# Reshaping a nanobody against a bacterial NUDIX hydrolase

The starting design is a 119-residue nanobody, modelled lying against strands and loops of a bacterial NUDIX hydrolase. All structures and binding effects here are computed predictions, and none has been measured.

The target, possibly one domain of the full protein: MGIHDTFRFGAHAMIFNHENQVLLLKRTYGNKGWSLPGGAVDPGETIHQALFRECKEELGIDVMHPILIGIYYHSKINTQAAIFRCEIPEDAKIVLSTEHLDLKWFDLAALSESQRIRAEDALHFQGQVLSRTF

The starting nanobody: DVQLVESGGGLVQAGGSLRLSCAASGFTVSDYWMYWGRQAPGKGREWVSGIMARSSITAYAKSVKGRFTISRDNAKNTLYLQMNNLKPEDTALYYCARNTKGPSPEYYWGQGTQVTVSS

Folding the sequences together gives this model.
Amino acid sequence: MGIHDTFRFGAHAMIFNHENQVLLLKRTYGNKGWSLPGGAVDPGETIHQALFRECKEELGIDVMHPILIGIYYHSKINTQAAIFRCEIPEDAKIVLSTEHLDLKWFDLAALSESQRIRAEDALHFQGQVLSRTF
Amino acid sequence: DVQLVESGGGLVQAGGSLRLSCAASGFTVSDYWMYWGRQAPGKGREWVSGIMARSSITAYAKSVKGRFTISRDNAKNTLYLQMNNLKPEDTALYYCARNTKGPSPEYYWGQGTQVTVSS
Repeated sequence: MGIHDTFRFGAHAMIFNHENQVLLLKRTYGNKGWSLPGGAVDPGETIHQALFRECKEELGIDVMHPILIGIYYHSKINTQAAIFRCEIPEDAKIVLSTEHLDLKWFDLAALSESQRIRAEDALHFQGQVLSRTF
Repeated sequence: DVQLVESGGGLVQAGGSLRLSCAASGFTVSDYWMYWGRQAPGKGREWVSGIMARSSITAYAKSVKGRFTISRDNAKNTLYLQMNNLKPEDTALYYCARNTKGPSPEYYWGQGTQVTVSS
């Protein structure tokens, strides 16, 4: 990789409820799968700014206390994904954007392998930012 | 046996209000992520609102934000949908649903209660 090579970059929120289930959103486009709230980092943004903007757009809320857990390289799509453990207000009123069909809290055991590994990293985070390839 | 029975639908003029109820049996409502959905004639089912297990976290479709409020009465094992400022486009058969575990949504849906909003 040369200095002029590029990567896609994303910022995503890992949000747990009191039962350690993970919030995923079902997309209206692409493979229509379940993914973490978040999306691409736009030119001119930091990864924190992208995180807050995407969560506000997709969930209608201001996520709190973001902790960067790791940056995960998804080789199939040439994407670096920054994953933040976040909180939402106890009385949050989520408003799902028109880009998504559904919202669900998943048990870790029900996640895909890559989603489960990222969720486990977030639950067991000890202060050292991780990196992994998928 | 899991059973969901909706009630409270009816005919109402635009701008009016209705409160839907969903009486649940065979499980404890507060233990599950619960939903309201709706289906207008000739259209697919639309997700409307949800309320999280054992918390006050709620979620709404953008089309109903500020007009509809989901709530739960644990003593009565009942889910509610308060619908205010109703519009003709809110006309639909309204269902409550209980979610389950898994990578994709699985639902128990009730029979539904009809809401008809006239001009």

Numbering is sequential along each chain and follows no antibody scheme.

The binder's Thr58 and Tyr60 form backbone-to-backbone hydrogen bonds along target Ala92, Ile94 and Leu96, much as neighbouring strands do in a sheet. Around this seam, binder Trp47, Ile57, Ala59, Lys62 and Lys65 rest on hydrophobic target residues.

Binder Trp33 in CDR1 and Met52 in CDR2 both lean on target Trp105, while binder Arg54 makes a salt bridge with target Glu19. In CDR3, Asn99 lies against target Lys104.

## Round 1: R54V, P103V and P105W

What do R54V, P103V and P105W do to binding? They sharply reduce it, according to the prediction.

Valine cannot keep binder Arg54's salt bridge to target Glu19. The CDR3 prolines only graze target Ala110 and Lys104, but may help shape their loop. The variant cannot be placed reliably, so no single swap can be blamed.

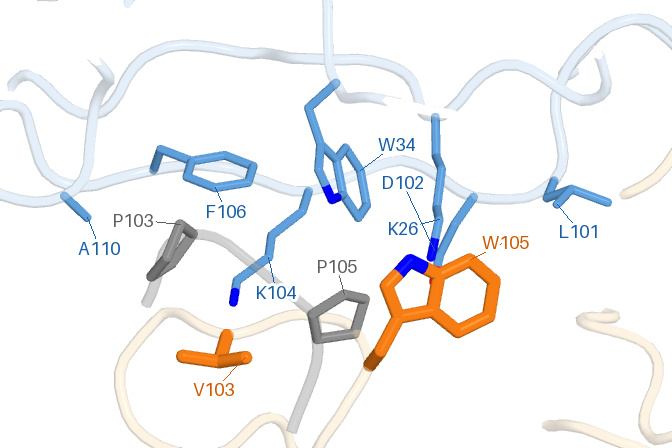
P105W and P103V overlaid on the earlier pose, with old side chains gray, new ones orange and target residues, including Trp34, Lys104 and Ala110, blue. Dashes in these pictures mark polar contacts in a single prediction; the text goes by what most predictions agree on, which may be fewer bonds.

## Round 2: Y35W and K101Q

Are Y35W and K101Q tolerated without loss of affinity? No, predicted affinity falls.

Binder Tyr35 and Lys101 start out just brushing target Asp102 and Asp107, respectively. Extra bulk or the loss of a positive charge near an aspartate could matter, but there is no dependable pose to check.

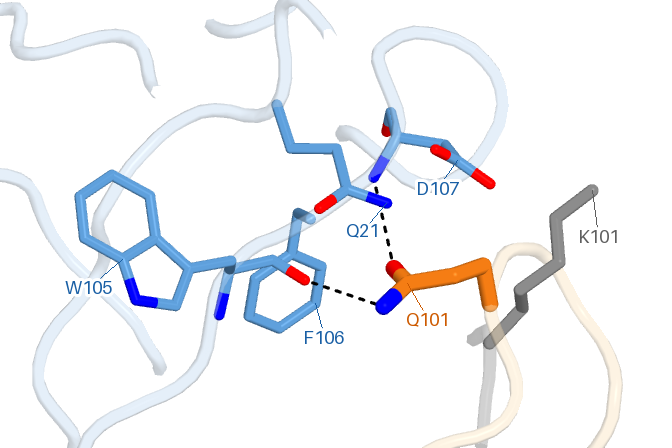
K101Q beside target Gln21, Trp105, Phe106 and Asp107.

## Round 3: N99D

Would switching to the N99D variant improve our hit? No, it is a large predicted setback, and the starting design stays.

Binder Asn99 rests against target Lys104, so an aspartate looks like a natural partner. Yet this variant has no convincing placement on the target, and the original contact does not explain why.

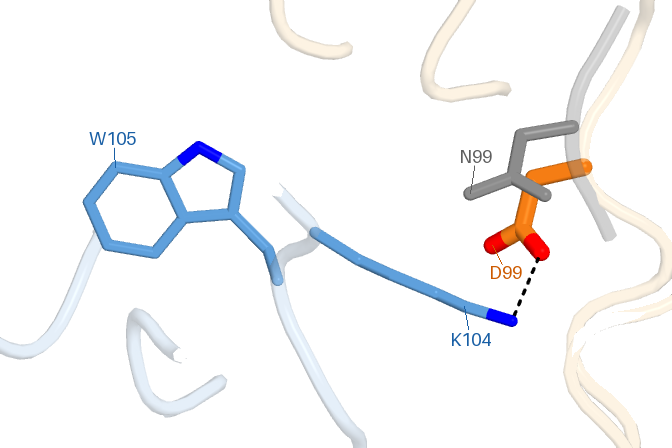
N99D with target Lys104 and Trp105.

## Round 4: W33N and P105D

Could W33N and P105D weaken the interaction? That is unlikely, as they are expected to strengthen it.

Binder Trp33 covers target Leu103 and Trp105, whereas Asn33 only skims Trp105. In CDR3, Pro105's faint touch on target Lys104 gives way to a salt bridge between Asp105 and target Lys26. Binder Ser56 also settles against target Asp91. The charge pair plausibly outweighs the lost packing, though neither swap is tested alone. Both carry forward.

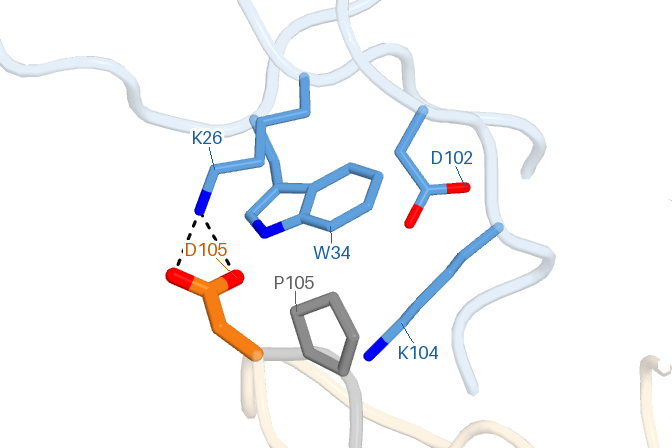
P105D among target Lys26, Trp34, Asp102 and Lys104.

## Round 5: N99F and Y107F

Can I order N99F with Y107F without worrying about losing binding? No, modelled binding drops steeply.

Binder Tyr107 hydrogen-bonds to target Asp102, and phenylalanine lacks its hydroxyl. The other swap puts a large nonpolar ring where Asn99 meets target Lys104. Either could hurt, and no reliable pose emerges to tell them apart.

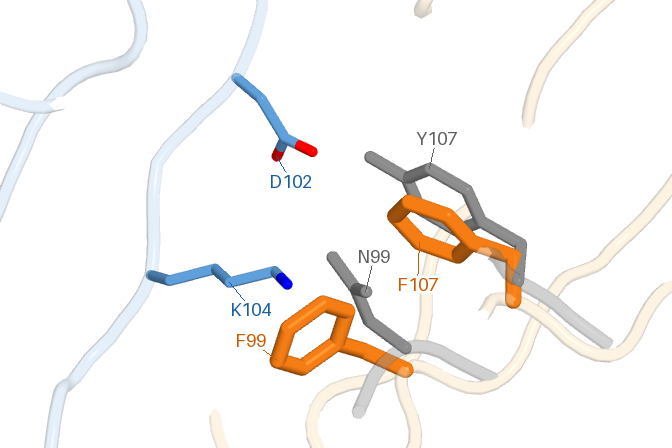
N99F and Y107F overlaid on the earlier pose, near target Asp102 and Lys104.

## Round 6: N33W, M52Q and D105P

Do N33W, M52Q and D105P improve, impair or maintain binding? They are predicted to impair it.

Binder Trp33 regains target Leu103 and Trp105, but Gln52 keeps only Trp105, where methionine also reaches Leu103. Binder Pro105 trades the salt bridge with target Lys26 for a backbone hydrogen bond to Lys104. Other contacts come and go, and the gains apparently fail to cover the losses.

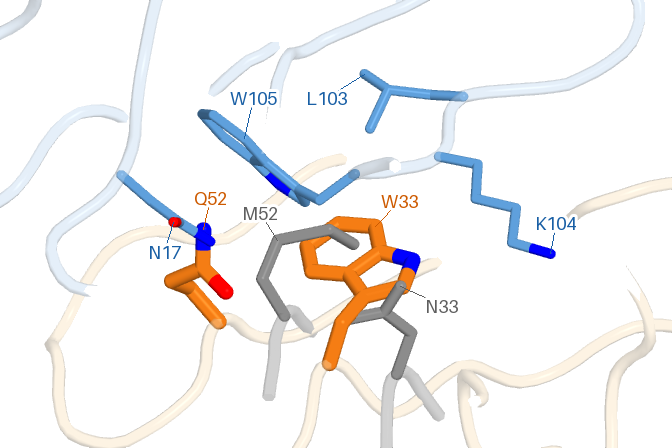
N33W and M52Q with target Asn17, Leu103 and Trp105.

## Round 7: S56R

What is the effect of S56R on binding? Computed binding is essentially unaltered.

Serine and arginine at this CDR2 position both lie against target Asp91. No salt bridge appears despite the opposite charges, which may be why little changes. The swap is set aside.

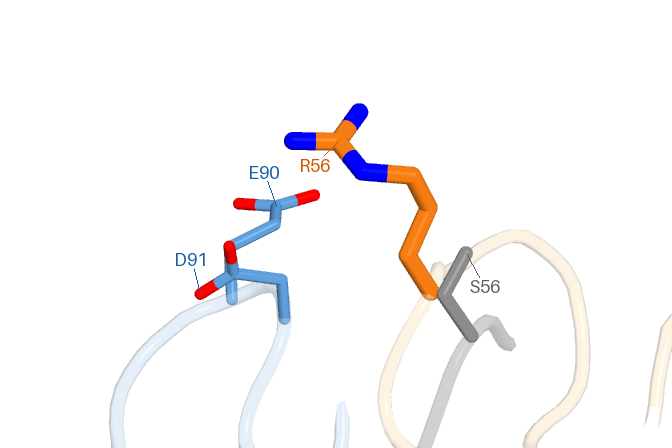
S56R next to target Glu90 and Asp91.

## Round 8: G102F

Can the binder take G102F with its affinity intact? No, the prediction is a loss.

Binder Gly102 makes a backbone hydrogen bond to target Lys104. Phe102 instead leans on target Ala109 and Ala110, while binder Ser104 picks up target Phe106. In this setting, the new packing seems a poor exchange for the old loop arrangement.

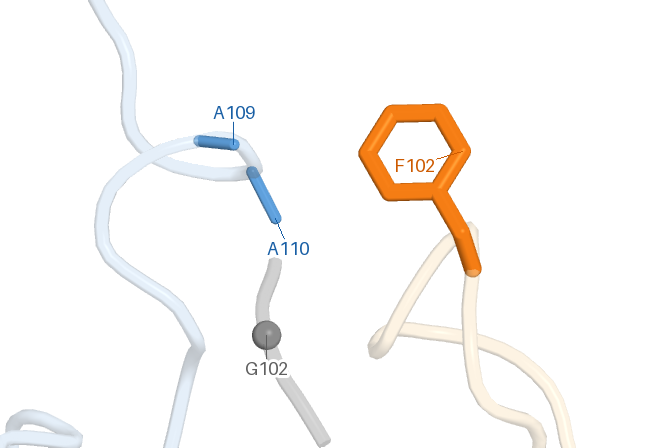
G102F near target Ala109 and Ala110, with the old binder overlaid on the new pose.

## Round 9: I57V

Would I57V be an advance on the best design so far? No, it is predicted to be a sideways move.

Like isoleucine, binder Val57 sits against target Ile88. It adds contact with target Ala92 and a backbone hydrogen bond with Glu90, without a clear payoff. Ile57 stays.

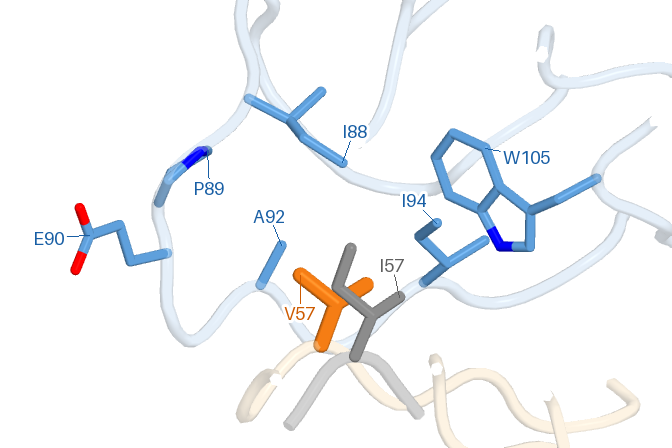
I57V among target Ile88, Glu90, Ala92 and Ile94.

## Round 10: N33I, S56Y and S104Y

Could N33I, S56Y and S104Y loosen the interaction? Yes, they are expected to weaken it greatly.

Beforehand, binder Asn33 grazes target Trp105, Ser56 meets target Asp91, and Ser104 has a backbone hydrogen bond to target Lys104. Making these small polar residues bulkier and greasier may crowd the interface, but without a trustworthy pose that is a guess.

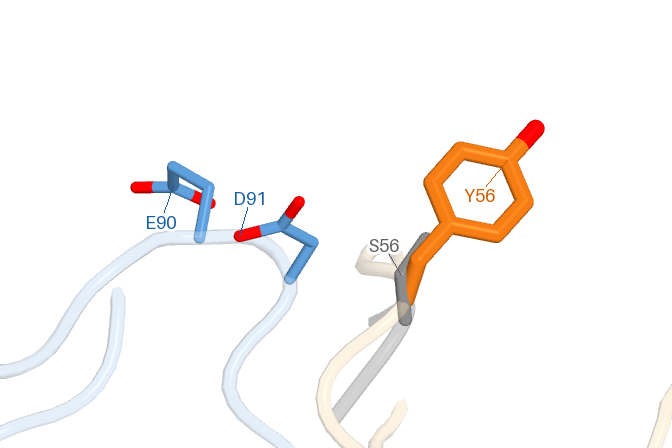
S56Y beside target Glu90 and Asp91.

## Round 11: I57F and T58W

Is I57F with T58W a safe order if I want to keep binding? No, predicted binding falls a long way.

Binder Ile57 rests on target Ile88, and Thr58 pairs its backbone with target Ala92 and Ile94. Adjacent aromatic rings might disturb that seam, although the variant's position is too uncertain to show it.

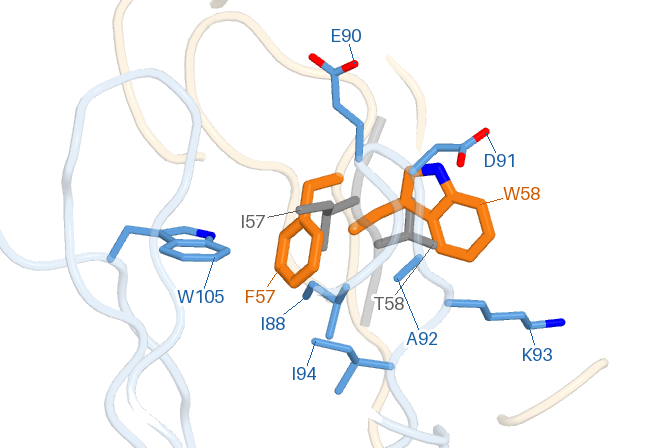
I57F and T58W with target Ile88, Ala92, Lys93 and Ile94.

## Round 12: N99E and S104W

Should N99E with S104W raise, lower or preserve binding? The prediction is that they lower it.

Binder Asn99 lies firmly against target Lys104, whereas the longer Glu99 only brushes Lys104 and Trp105, forming no salt bridge. Binder Trp104 keeps serine's backbone hydrogen bond to that lysine, and Asp105 gains contact with target Trp34. The contacts do not single out a culprit.

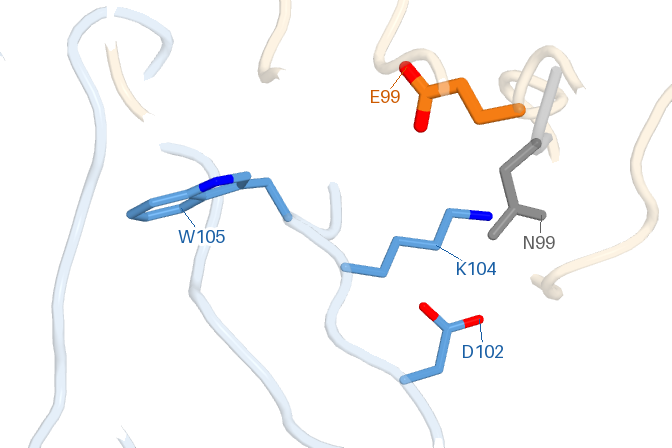
N99E near target Asp102, Lys104 and Trp105.

## Round 13: N99E and G102F

How does binding respond to N99E with G102F? As modelled, it stays about the same, and neither swap is kept.

Binder Glu99 again makes only glancing contacts, and Phe102 gives up glycine's bond to target Lys104 without finding a steady partner. Elsewhere, binder Ser104 meets target Phe106, and binder Glu106 gains a backbone hydrogen bond to Lys104. That bond may help explain why the pair avoids the cost of G102F alone.

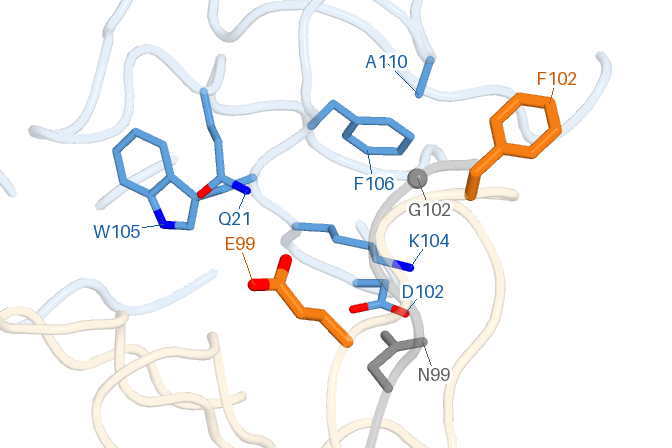
N99E and G102F with target Gln21, Lys104, Trp105 and Phe106.

## Round 14: M52F, A53P and S56R

Are M52F, A53P and S56R tolerated together? Yes, and predicted affinity even improves, so all three carry forward.

Binder Phe52 takes over methionine's contacts with target Leu103 and Trp105, a hydrophobic patch that should suit a ring. Pro53 lightly touches target Gln21 and Trp105, where alanine has no stable contact, and Arg56 stays on target Asp91. Binder Ile57 gains target Ile94, while Trp47 loses target Leu103.

Since S56R alone changes little, the other swaps are likelier contributors, but their shares cannot be separated.

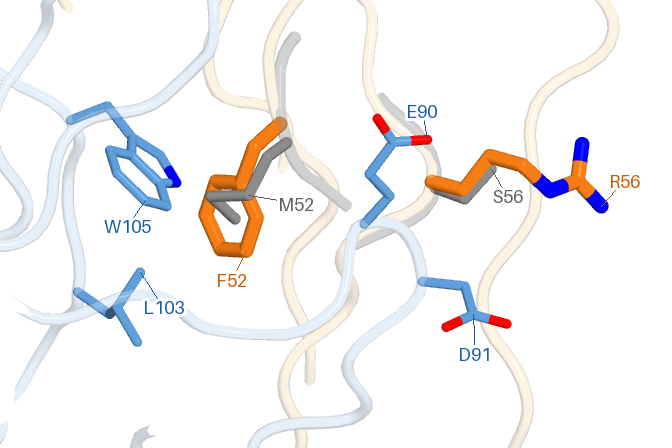
S56R and M52F with target Glu90, Asp91, Leu103 and Trp105.

## Round 15: R54N, T100Y and S104M

Would adopting R54N, T100Y and S104M give us a better hit? No, the computed result is a step back.

Binder Tyr100 and Met104 preserve their predecessors' backbone hydrogen bonds to target Lys104. The visible change is at binder position 54, where the salt bridge to target Glu19 becomes an ordinary hydrogen bond. The lost charge is a reasonable suspect, though it is not isolated.

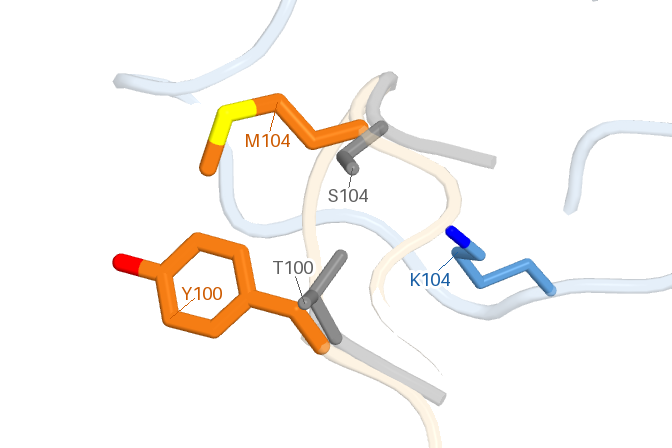
T100Y and S104M around target Lys104.

## Round 16: S104P

Might S104P weaken binding? Probably not: it is predicted to strengthen it, and it joins the best design so far.

Binder Pro104 retains serine's backbone hydrogen bond to target Lys104 and adds packing against target Trp34 and Phe106. Proline often sits well on aromatic rings and may also stiffen CDR3.

Binder Tyr107 now lies against target Lys104 and hydrogen-bonds to it, as Thr100 and Gly102 release their backbone bonds to it. Further off, binder Trp47 gains target Leu101 and Ile57 loses target Ile94.

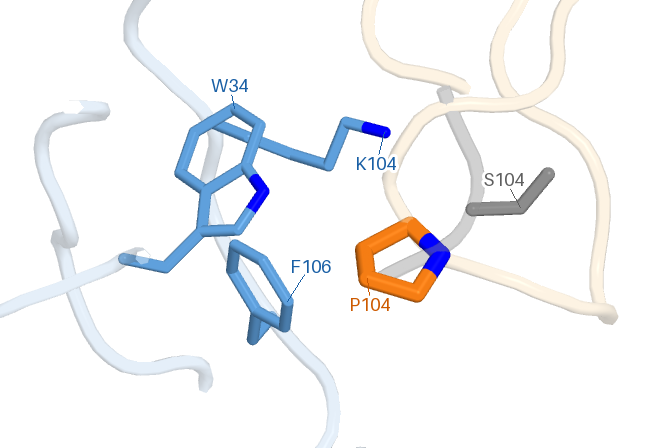
S104P with target Trp34, Lys104 and Phe106.

## Round 17: F52Q

Can I order F52Q and count on binding to hold? No, it is expected to drop sharply.

Binder Gln52 touches target Asn17 and hydrogen-bonds to Trp105, but gives up phenylalanine's contact with Leu103. Binder Asn33, Tyr35 and Trp47 also lose their holds on target Lys104, Leu103 and Leu101, respectively. This lone swap suggests that hydrophobic packing at position 52 helps seat the surrounding interface.

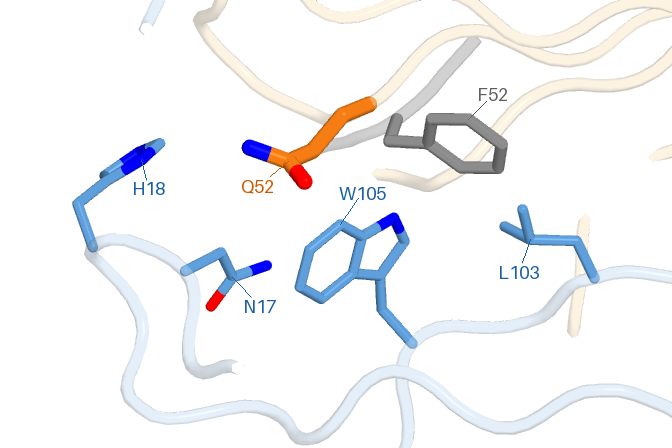
F52Q among target Asn17, His18, Leu103 and Trp105.

## Round 18: N99D

On the best design so far, does N99D improve, impair or maintain binding? It is predicted to improve it, and the swap is kept.

Binder Asp99 lies against target Lys104 as asparagine does, and adds a salt bridge. The same swap fares very badly in round 3, so its value depends on the rest of the binder. Perhaps the intervening changes position CDR3 so that the charges can pair.

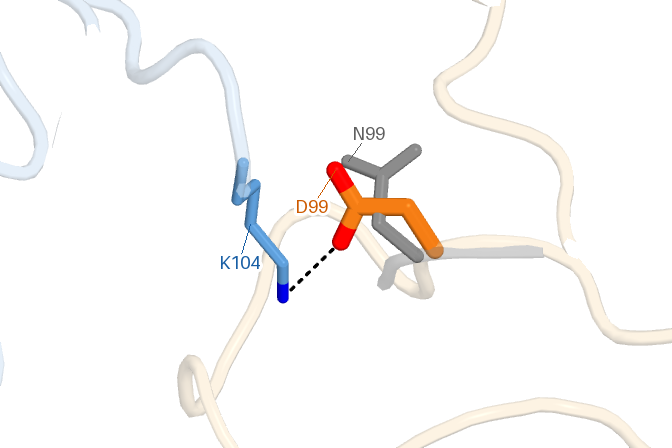
N99D beside target Lys104.

## What this target wants

The best design overall comes from round 18 and carries W33N, M52F, A53P, S56R, N99D, S104P and P105D. Its predicted binding is far better than the starting design's, and its interface is modelled with confidence.

Its sequence: DVQLVESGGGLVQAGGSLRLSCAASGFTVSDYNMYWGRQAPGKGREWVSGIFPRSRITAYAKSVKGRFTISRDNAKNTLYLQMNNLKPEDTALYYCARDTKGPPDEYYWGQGTQVTVSS

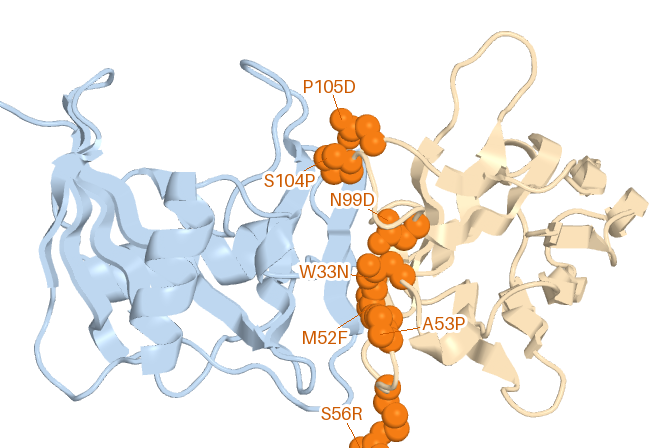
The whole final complex, with the target pale blue, the binder pale orange and side chains that differ from the start as orange spheres.

The predictions favor a binder that keeps the backbone seam from Thr58 and Tyr60 to target Ala92, Ile94 and Leu96, with isoleucine or valine at position 57 against target Ile88. Beside it, they favor a hydrophobic residue such as Phe52 over target Leu103 and Trp105.

Around that core, they favor matched charges: binder Arg54 with target Glu19, Asp105 with target Lys26 and, in the remodelled binder, Asp99 with target Lys104. Binder Pro104 suits the rings of target Trp34 and Phe106, while Tyr107 offers a hydrogen bond to target Asp102.

They argue against glutamine at binder position 52 and against combinations that remove the salt bridges. Added aromatic bulk at positions 57 and 58 or in CDR3 never yields a predicted gain, though most of those swaps come in groups, which leaves their individual costs uncertain.